# Designing a minibinder for an Apea-like HEPN domain

The target is an Apea-like HEPN domain-containing protein from Pseudomonadota.

Target sequence: MTLLQSCLIDVLEPKKGVFPYYDSFLSRYSLITVTAIVSQSALIPETYEGMTKADMDGEIDGMIKELPDSSEEKRKAYPLFCLAAHINPGESVQENEKRTFASELFSEDARRYSLSNREMILRGLNSSTFLNYFFLIEDSLKNIYIDLINPRNKFIKGSETIEVCLAQIISKSDITQQFEKELYARSKIFFDIKSLEIMWSLLNLIRNQIAHTNGFYDDKAKRSFNSRMESLAQHYSGNDDCLLSINMILDTFEDHETQIGKTGYLVVDDSLENIIRSISIFIMESLYVCNRDKDC

Starting binder sequence: SKQKIKRNMEEVNRLVNAAVLGAEMMIPPDDSDEEKKRKRKEMLKLGREAVAEADKYFNENPDATKEEDKEFIRKLMRKLFVKLAKTL

Modelled complex:
Amino acid sequence: MTLLQSCLIDVLEPKKGVFPYYDSFLSRYSLITVTAIVSQSALIPETYEGMTKADMDGEIDGMIKELPDSSEEKRKAYPLFCLAAHINPGESVQENEKRTFASELFSEDARRYSLSNREMILRGLNSSTFLNYFFLIEDSLKNIYIDLINPRNKFIKGSETIEVCLAQIISKSDITQQFEKELYARSKIFFDIKSLEIMWSLLNLIRNQIAHTNGFYDDKAKRSFNSRMESLAQHYSGNDDCLLSINMILDTFEDHETQIGKTGYLVVDDSLENIIRSISIFIMESLYVCNRDKDC
Amino acid sequence: SKQKIKRNMEEVNRLVNAAVLGAEMMIPPDDSDEEKKRKRKEMLKLGREAVAEADKYFNENPDATKEEDKEFIRKLMRKLFVKLAKTL
Repeated sequence: MTLLQSCLIDVLEPKKGVFPYYDSFLSRYSLITVTAIVSQSALIPETYEGMTKADMDGEIDGMIKELPDSSEEKRKAYPLFCLAAHINPGESVQENEKRTFASELFSEDARRYSLSNREMILRGLNSSTFLNYFFLIEDSLKNIYIDLINPRNKFIKGSETIEVCLAQIISKSDITQQFEKELYARSKIFFDIKSLEIMWSLLNLIRNQIAHTNGFYDDKAKRSFNSRMESLAQHYSGNDDCLLSINMILDTFEDHETQIGKTGYLVVDDSLENIIRSISIFIMESLYVCNRDKDC
Repeated sequence: SKQKIKRNMEEVNRLVNAAVLGAEMMIPPDDSDEEKKRKRKEMLKLGREAVAEADKYFNENPDATKEEDKEFIRKLMRKLFVKLAKTL
């Protein structure tokens, strides 16, 4: 499984109380993930746009006919099929109202990015979701670091999340090699902590631009994006085992760099959301396993 | 094109994630914990199979029109919803 694949809600089941930081992380991780899926599903999918209520009713009826003739099975299935069809057909025609303020500005931005209004909304949701995952893993590692490594309440910069907090957690707990093994097994690309540090540096730049400039990249930020992407590519040069997997990720970042070059902006797509989500869960699962196995 | 396949796969992933989550929420609450876990595992497997089928289709049919792609996705989702309902 690569960082680019959408992970369904499937996480390593914890043994209760073995590593409370993983229990706390999973509670917030599940909330963020379910909220993102439900929020995205509130929009009529592009696949079903323009279908009438009669068309959607026909699809539901067709699905029901493929079920056994048990009335109980059909009763259970009908709400699922209605959920899939977004049971608000046709009445969305009232969206033609002549209110123009925020919606007009929104449409102008969508045209600038060459996106539909729906895609623009989804990328806005993706930006919020990206920040939530980024903050979650940052907070999770900071809490472990403060509790177990350095109990002073000091400011931890976003750039220090991996190179300071995670690095000291794994070194002072004497789990560095096992953690790197577990992280690589999950990610297929993070073969050492340095590869994760370099990736994090690029993601931290993206987070900073979302938070401070609404995704705008001036010339300095553009050069920084390119430089960090090149550092990532250079770190993997000569690593044939990761080549296929890392090239898929580098192609994704090249697409992002092209968007930045053309528009000056980067709008968070599903790929960026999937990358930060995957990193957050892979780090915490790896720490859980390392902590669980220390009692053996 | 590469961008067309990316957009189609994003749409499929969103639809599959919503379908699997919706099905999981409909698992009978009086099922045993073991049976609930078995059903969740099967639903995740069905979701992954649907995503893999879509990836194969879009890579094998790069010249398909937008409407042909939508029709494929609708048929794909119809099959997935039926399979998810049978798992409940």

Every structure and binding effect described here is predicted by computation, not measured.

## Helix 1 and Arg78 of the binder

Binder Lys2 grazes target Asp255, while Arg14 forms a salt bridge with target Asp270 and rests against Gln40 and Leu122. How do Lys2→Ile and Arg14→Glu compare with the incumbent, the best design so far?

Prediction: The mutant is predicted to bind worse, and no reliable complex emerges. Both swaps remove positive charge near target aspartates, and Glu14 may repel Asp270.

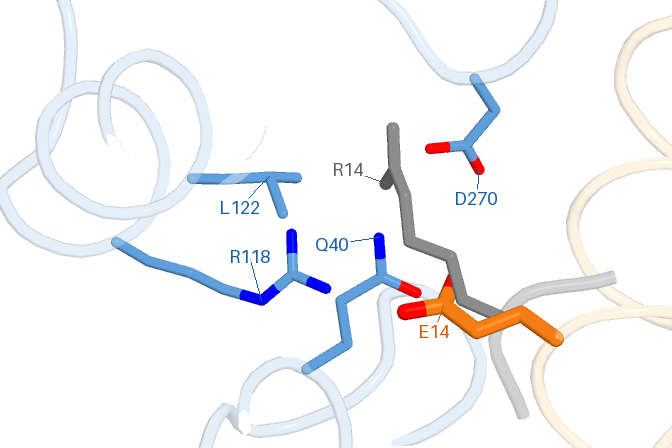
Arg14→Glu near target Gln40, Arg118, Leu122 and Asp270, with the old side chain gray, the new one orange and target residues blue. The close-ups each come from a single predicted structure, whose polar contacts are dashed; the text goes by what most predictions agree on, which may be fewer bonds.

Ala19 just reaches target Leu80. Arg78 contacts target Gly62 and Met63 and pairs with Glu66. What follows from Ala19→Met and Arg78→Trp?

Prediction: Predicted affinity is about level. Met19 meets target Ala84, and Trp78 keeps only Met63. The salt bridge may be dispensable, or new packing may offset its loss.

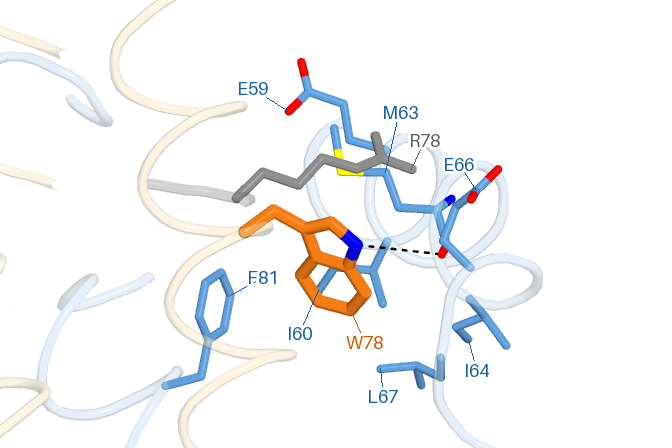
Arg78→Trp near target Glu59, Met63 and Glu66.

Lys6 forms a salt bridge with target Asp269. What if Lys6→Tyr accompanies Arg78→His, at the position facing target Glu66?

Prediction: Modelled binding again changes little. Tyr6 lies against target Leu4, and His78 hydrogen-bonds to Glu66. New contacts may make up for the lost charge pairs.

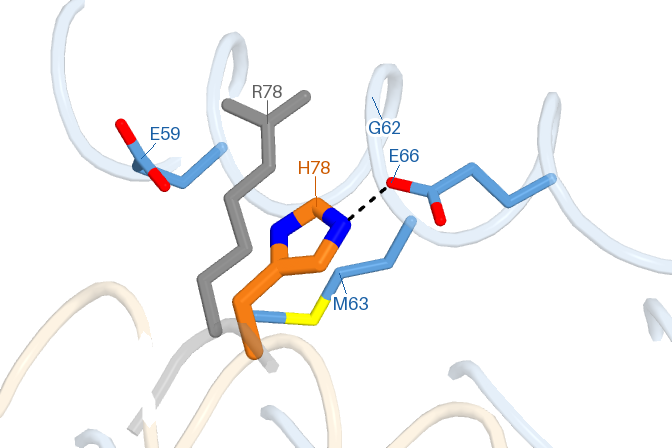
Arg78→His beside target Glu59, Gly62, Met63 and Glu66.

Glu11 hydrogen-bonds to target Glu46 and Thr47 and pairs with Arg118. Leu21 sits against target Val34 and Ile37. How do Glu11→Asp and Leu21→Phe fare?

Prediction: This mutant is less likely to bind, by the model, and has no dependable placement. Aspartate keeps the charge but may be too short for the hydrogen bonds, though this pair alone cannot separate the swaps.

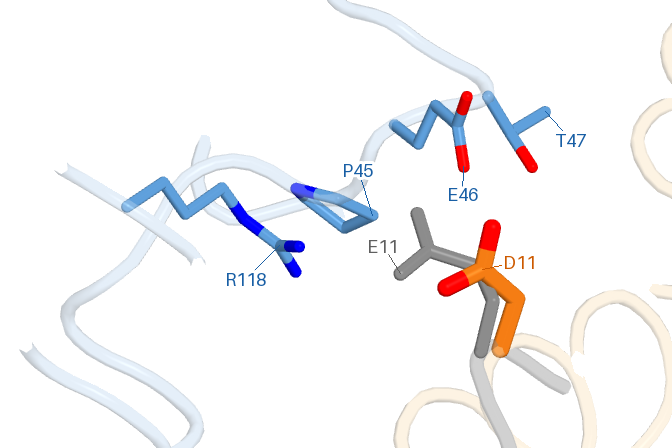
Glu11→Asp near target Pro45, Glu46, Thr47 and Arg118.

## The acidic patches and the Met63 surface

Lys2 lies at the edge of target Asp255, and Ile73 leans on target Thr47. What do Lys2→Arg and Ile73→Arg do?

Prediction: Predicted affinity rises, and this mutant becomes the incumbent. Arg2 forms a salt bridge with target Asp255 and hydrogen-bonds to the Asp251 backbone. Arg73 pairs with target Glu46 and hydrogen-bonds to Thr47. Long, positive side chains seem to suit these acidic patches, though either swap could supply the gain.

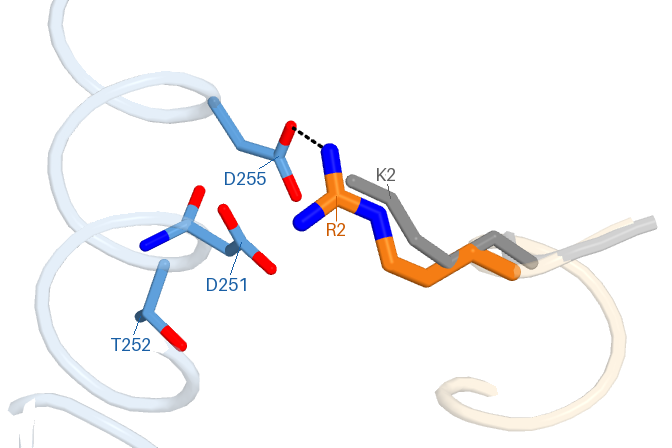
Lys2→Arg beside target Asp251, Thr252 and Asp255.

Arg74 hydrogen-bonds to the target backbone at Thr47 and Glu49. Binder Phe81 nestles among target Met63, Leu80, Phe81, Ala84 and Ile87. What about Arg74→Ser with Phe81→Lys?

Prediction: The pair is predicted to weaken binding, leaving the pose uncertain. Serine probably lacks arginine's reach, and lysine would bring a charge into a hydrophobic patch.

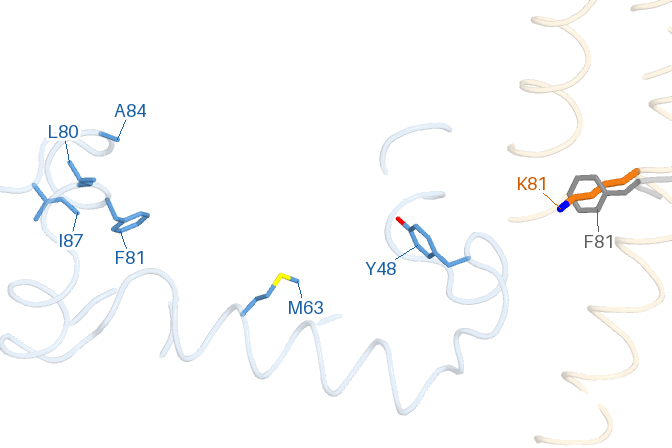
Phe81→Lys among target Tyr48, Met63, Leu80, Phe81, Ala84 and Ile87.

Glu10 pairs with target Arg123 but lies near the like-charged Asp269 and Asp270. Arg78 now bridges target Glu59 and Glu66. Where do Glu10→Tyr and Arg78→Ile lead?

Prediction: Predicted affinity falls. Tyr10 hydrogen-bonds to target Asp269, Ile78 touches only Met63, and binder Lys6 trades Asp269 for Asp255. Losing salt bridges at both swapped sites may outweigh the relief of repulsion.

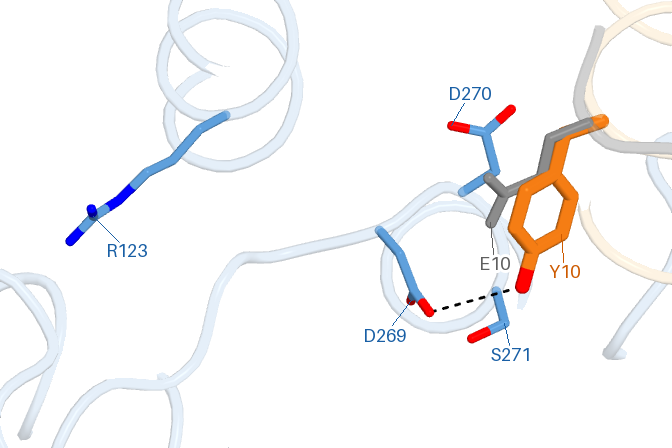
Glu10→Tyr near target Arg123, Asp269, Asp270 and Ser271.

Binder Phe81 occupies the hydrophobic patch, and Val82 touches target Met63 and Glu66. How does the interface take Phe81→Met and Val82→Ile?

Prediction: The mutant is predicted to bind about as well as the incumbent. Met81 retains target Met63, Phe81 and Ala84, and Ile82 keeps valine's partners. An aromatic ring appears unnecessary at 81.

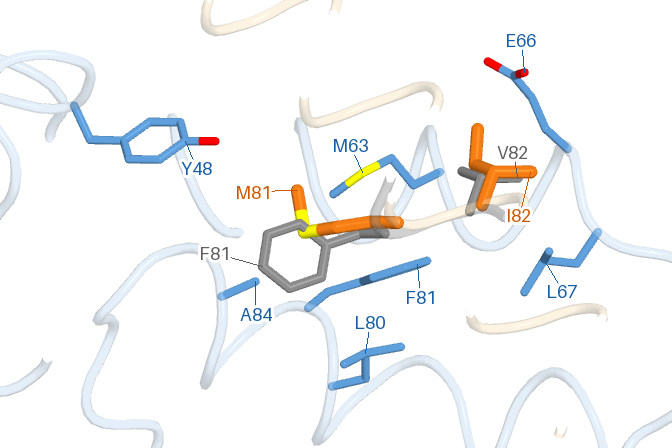
Phe81→Met and Val82→Ile near target Met63, Glu66, Leu80, Phe81 and Ala84.

Arg2 engages target Asp251 and Asp255, while Arg73 engages Glu46 and Thr47. What is the effect of Arg2→Phe and Arg73→Gly?

Prediction: Binding is predicted to weaken. Phe2 and Gly73 merely brush the target, and both salt bridges vanish. That supports a role for positive charge, although glycine may also loosen the helix.

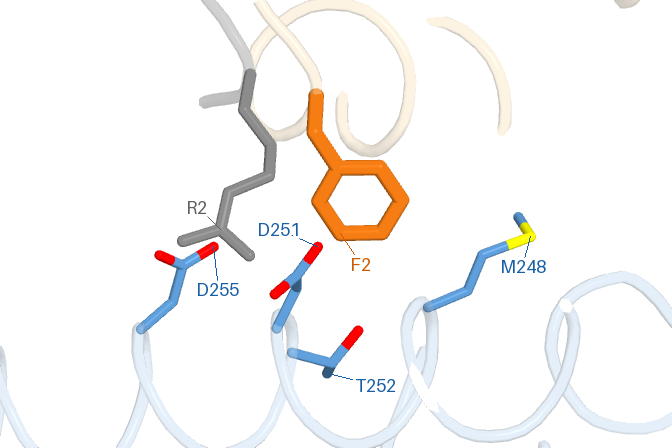
Arg2→Phe near target Met248, Asp251, Thr252 and Asp255.

## Around target Thr47

Leu21 covers target Val34 and Ile37, and Arg74 spans Thr47 to Met51. How do Leu21→Ile and Arg74→Pro compare?

Prediction: By the model, binding becomes less likely. Ile21 keeps only target Ile37 and Pro74 only Thr47. Proline cannot make arginine's hydrogen bonds and may distort helix 3.

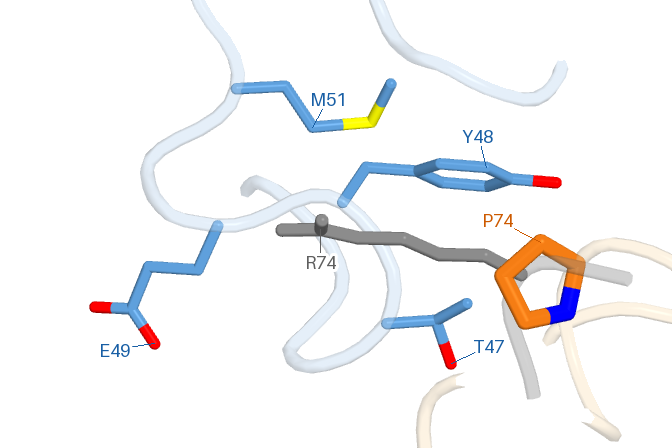
Arg74→Pro beside target Thr47, Tyr48, Glu49 and Met51.

Arg73 and Arg74 both hydrogen-bond to target Thr47. What happens with Arg73→Ile and Arg74→Pro?

Prediction: The mutant is predicted to bind worse. Both new residues touch target Thr47, but their predecessors' polar bonds are gone. Two declines sharing Pro74 cast suspicion on it, though this mutant also undoes half of the earlier arginine pair.

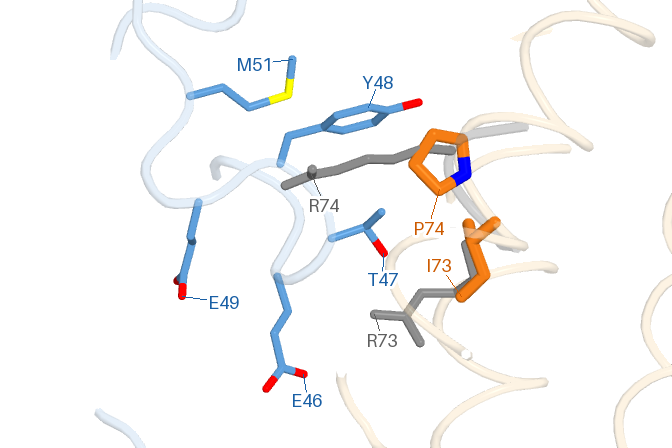
Arg73→Ile and Arg74→Pro near target Glu46, Thr47, Tyr48 and Met51.

Glu11 hydrogen-bonds to target Glu46 and Thr47, and Arg14 pairs with Asp270. What comes of Glu11→Arg and Arg14→His?

Prediction: Predicted affinity drops. Arg11 gains salt bridges to target Glu46 and Glu119 but loses glutamate's hydrogen bonds, while His14 holds Asp270 by a hydrogen bond instead of a salt bridge. Matching the target's negative charge seems insufficient here.

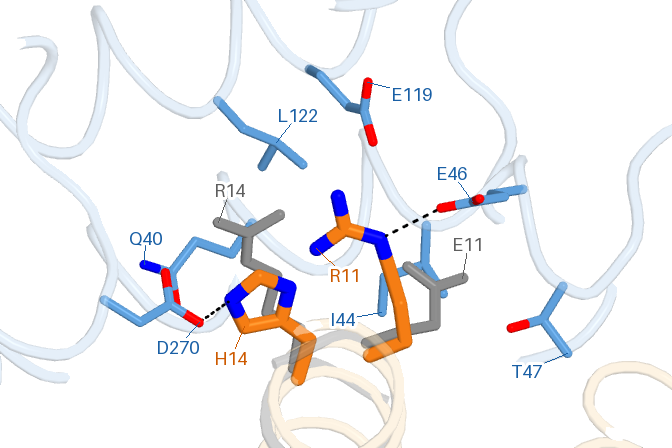
Glu11→Arg and Arg14→His near target Glu46, Thr47, Glu119, Leu122 and Asp270.

## The Leu80 patch and the middle of helix 1

Binder Phe81 lies between target Met63 and Leu80, and Ala85 touches target Ala77 and Phe81. How do Phe81→Met and Ala85→Leu fare?

Prediction: Predicted affinity rises sharply, making this the incumbent. Met81 stays in the patch, while Leu85 reaches target Leu67, Lys76, Ala77 and Leu80. Met81 brought no gain alongside Ile82, so leucine filling space left by alanine is the likelier cause, though it is not tested alone.

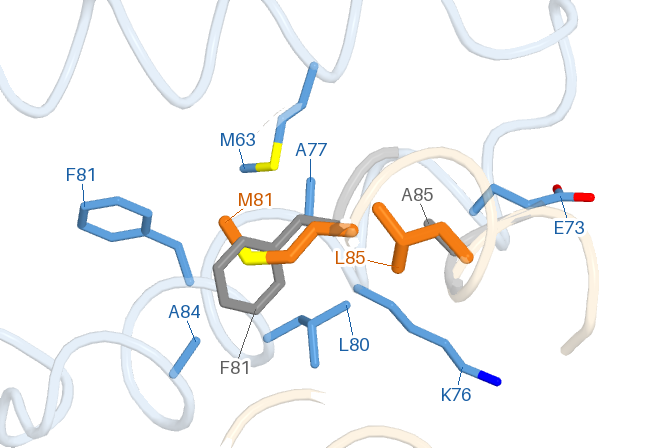
Phe81→Met and Ala85→Leu among target Met63, Lys76, Ala77, Leu80 and Phe81.

Leu15 rests on target Pro45, Thr47 and Tyr48, and Leu44 on Leu8 and Asp10. What do Leu15→Tyr and Leu44→Ile bring?

Prediction: The mutant is predicted to bind far worse. Tyr15 hydrogen-bonds to the target backbone, but binder Glu11 loses its bonds to Thr47, and Ile44 loses target Leu8. The larger ring may crowd Glu11 out.

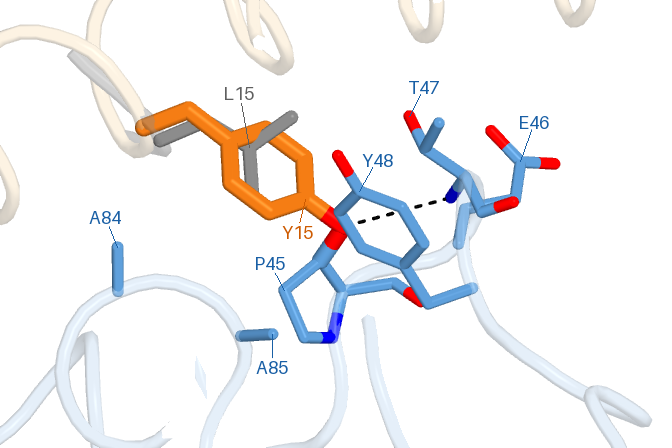
Leu15→Tyr beside target Pro45, Glu46, Thr47 and Tyr48.

Glu10 touches target Asp270, and Glu11 hydrogen-bonds to Glu46 and Thr47. What follows from Glu10→Asp and Glu11→Tyr?

Prediction: Modelled affinity falls steeply. Binder Asp10 still faces target Asp270, while Tyr11 only leans on Glu46. Every mutant replacing Glu11 has declined, suggesting that its hydrogen bonds matter, although each carries another swap.

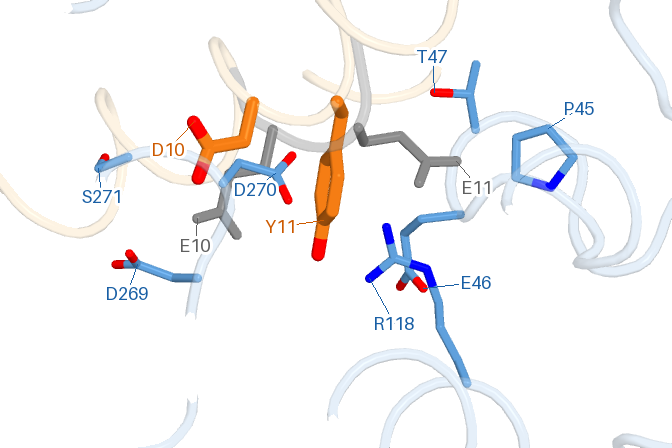
Glu10→Asp and Glu11→Tyr near target Glu46, Thr47, Asp269 and Asp270.

Ala19 skims target Leu80 and Ala84, and Val20 touches Leu8. What is the result of Ala19→Trp and Val20→Met?

Prediction: Binding is far less likely, by the model. Trp19 finds no stable partner, Met20 keeps target Leu8, and binder Met26 loses Leu80. Since Met19 was tolerated earlier, tryptophan may be too bulky, but the contacts do not fully explain the drop.

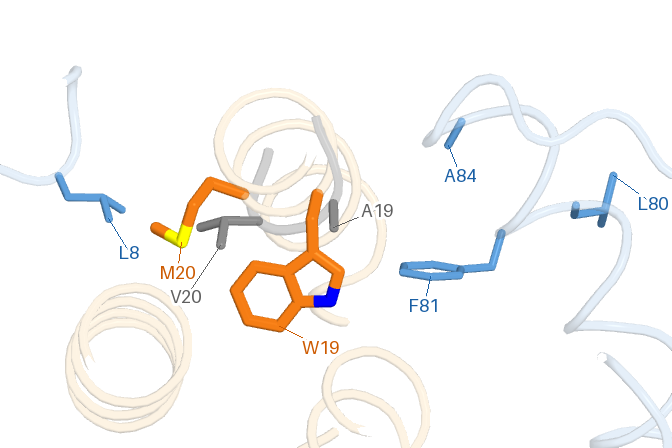
Ala19→Trp and Val20→Met near target Leu8, Leu80, Phe81 and Ala84.

Leu21 contacts target Val34 and Ile37, and Val82 contacts Met63 and Glu66. How do Leu21→Phe and Val82→Ile compare with the incumbent?

Prediction: Predicted affinity holds roughly steady, so the incumbent stays. Both residues keep their partners. This tolerance of Phe21 points to Asp11 as the likelier problem in their earlier pairing.

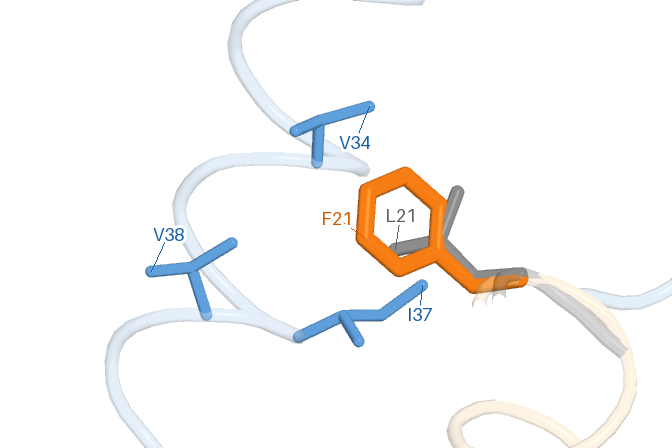
Leu21→Phe beside target Val34, Ile37 and Val38.

## What the target wants

The best design carries Lys2→Arg, Ile73→Arg, Phe81→Met and Ala85→Leu, and is predicted to bind far better than the start.

Final binder sequence: SRQKIKRNMEEVNRLVNAAVLGAEMMIPPDDSDEEKKRKRKEMLKLGREAVAEADKYFNENPDATKEEDKEFRRKLMRKLMVKLLKTL

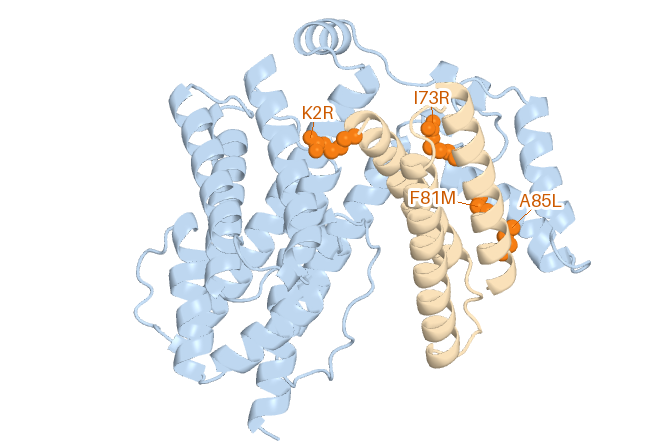
The final complex, with the target pale blue, the binder pale orange and side chains that differ from the start as orange spheres.

The predictions favor hydrophobic packing around target Met63, Leu67 and Leu80, with leucine at binder position 85 and methionine or phenylalanine at 81. They favor arginine at 2 and 73, facing target Asp255 and Glu46/Thr47, and keeping Arg14 opposite Asp270. Around target Thr47, they support retaining Glu11, Leu15 and Arg74. Position 78 tolerates some variety, 21 accepts leucine or phenylalanine, and 82 valine or isoleucine.

With the caveat that all swaps come in pairs, the predictions argue against replacing Glu11, negative charge at 14, lysine at 81, proline or serine at 74, and large aromatic rings at 15 or 19.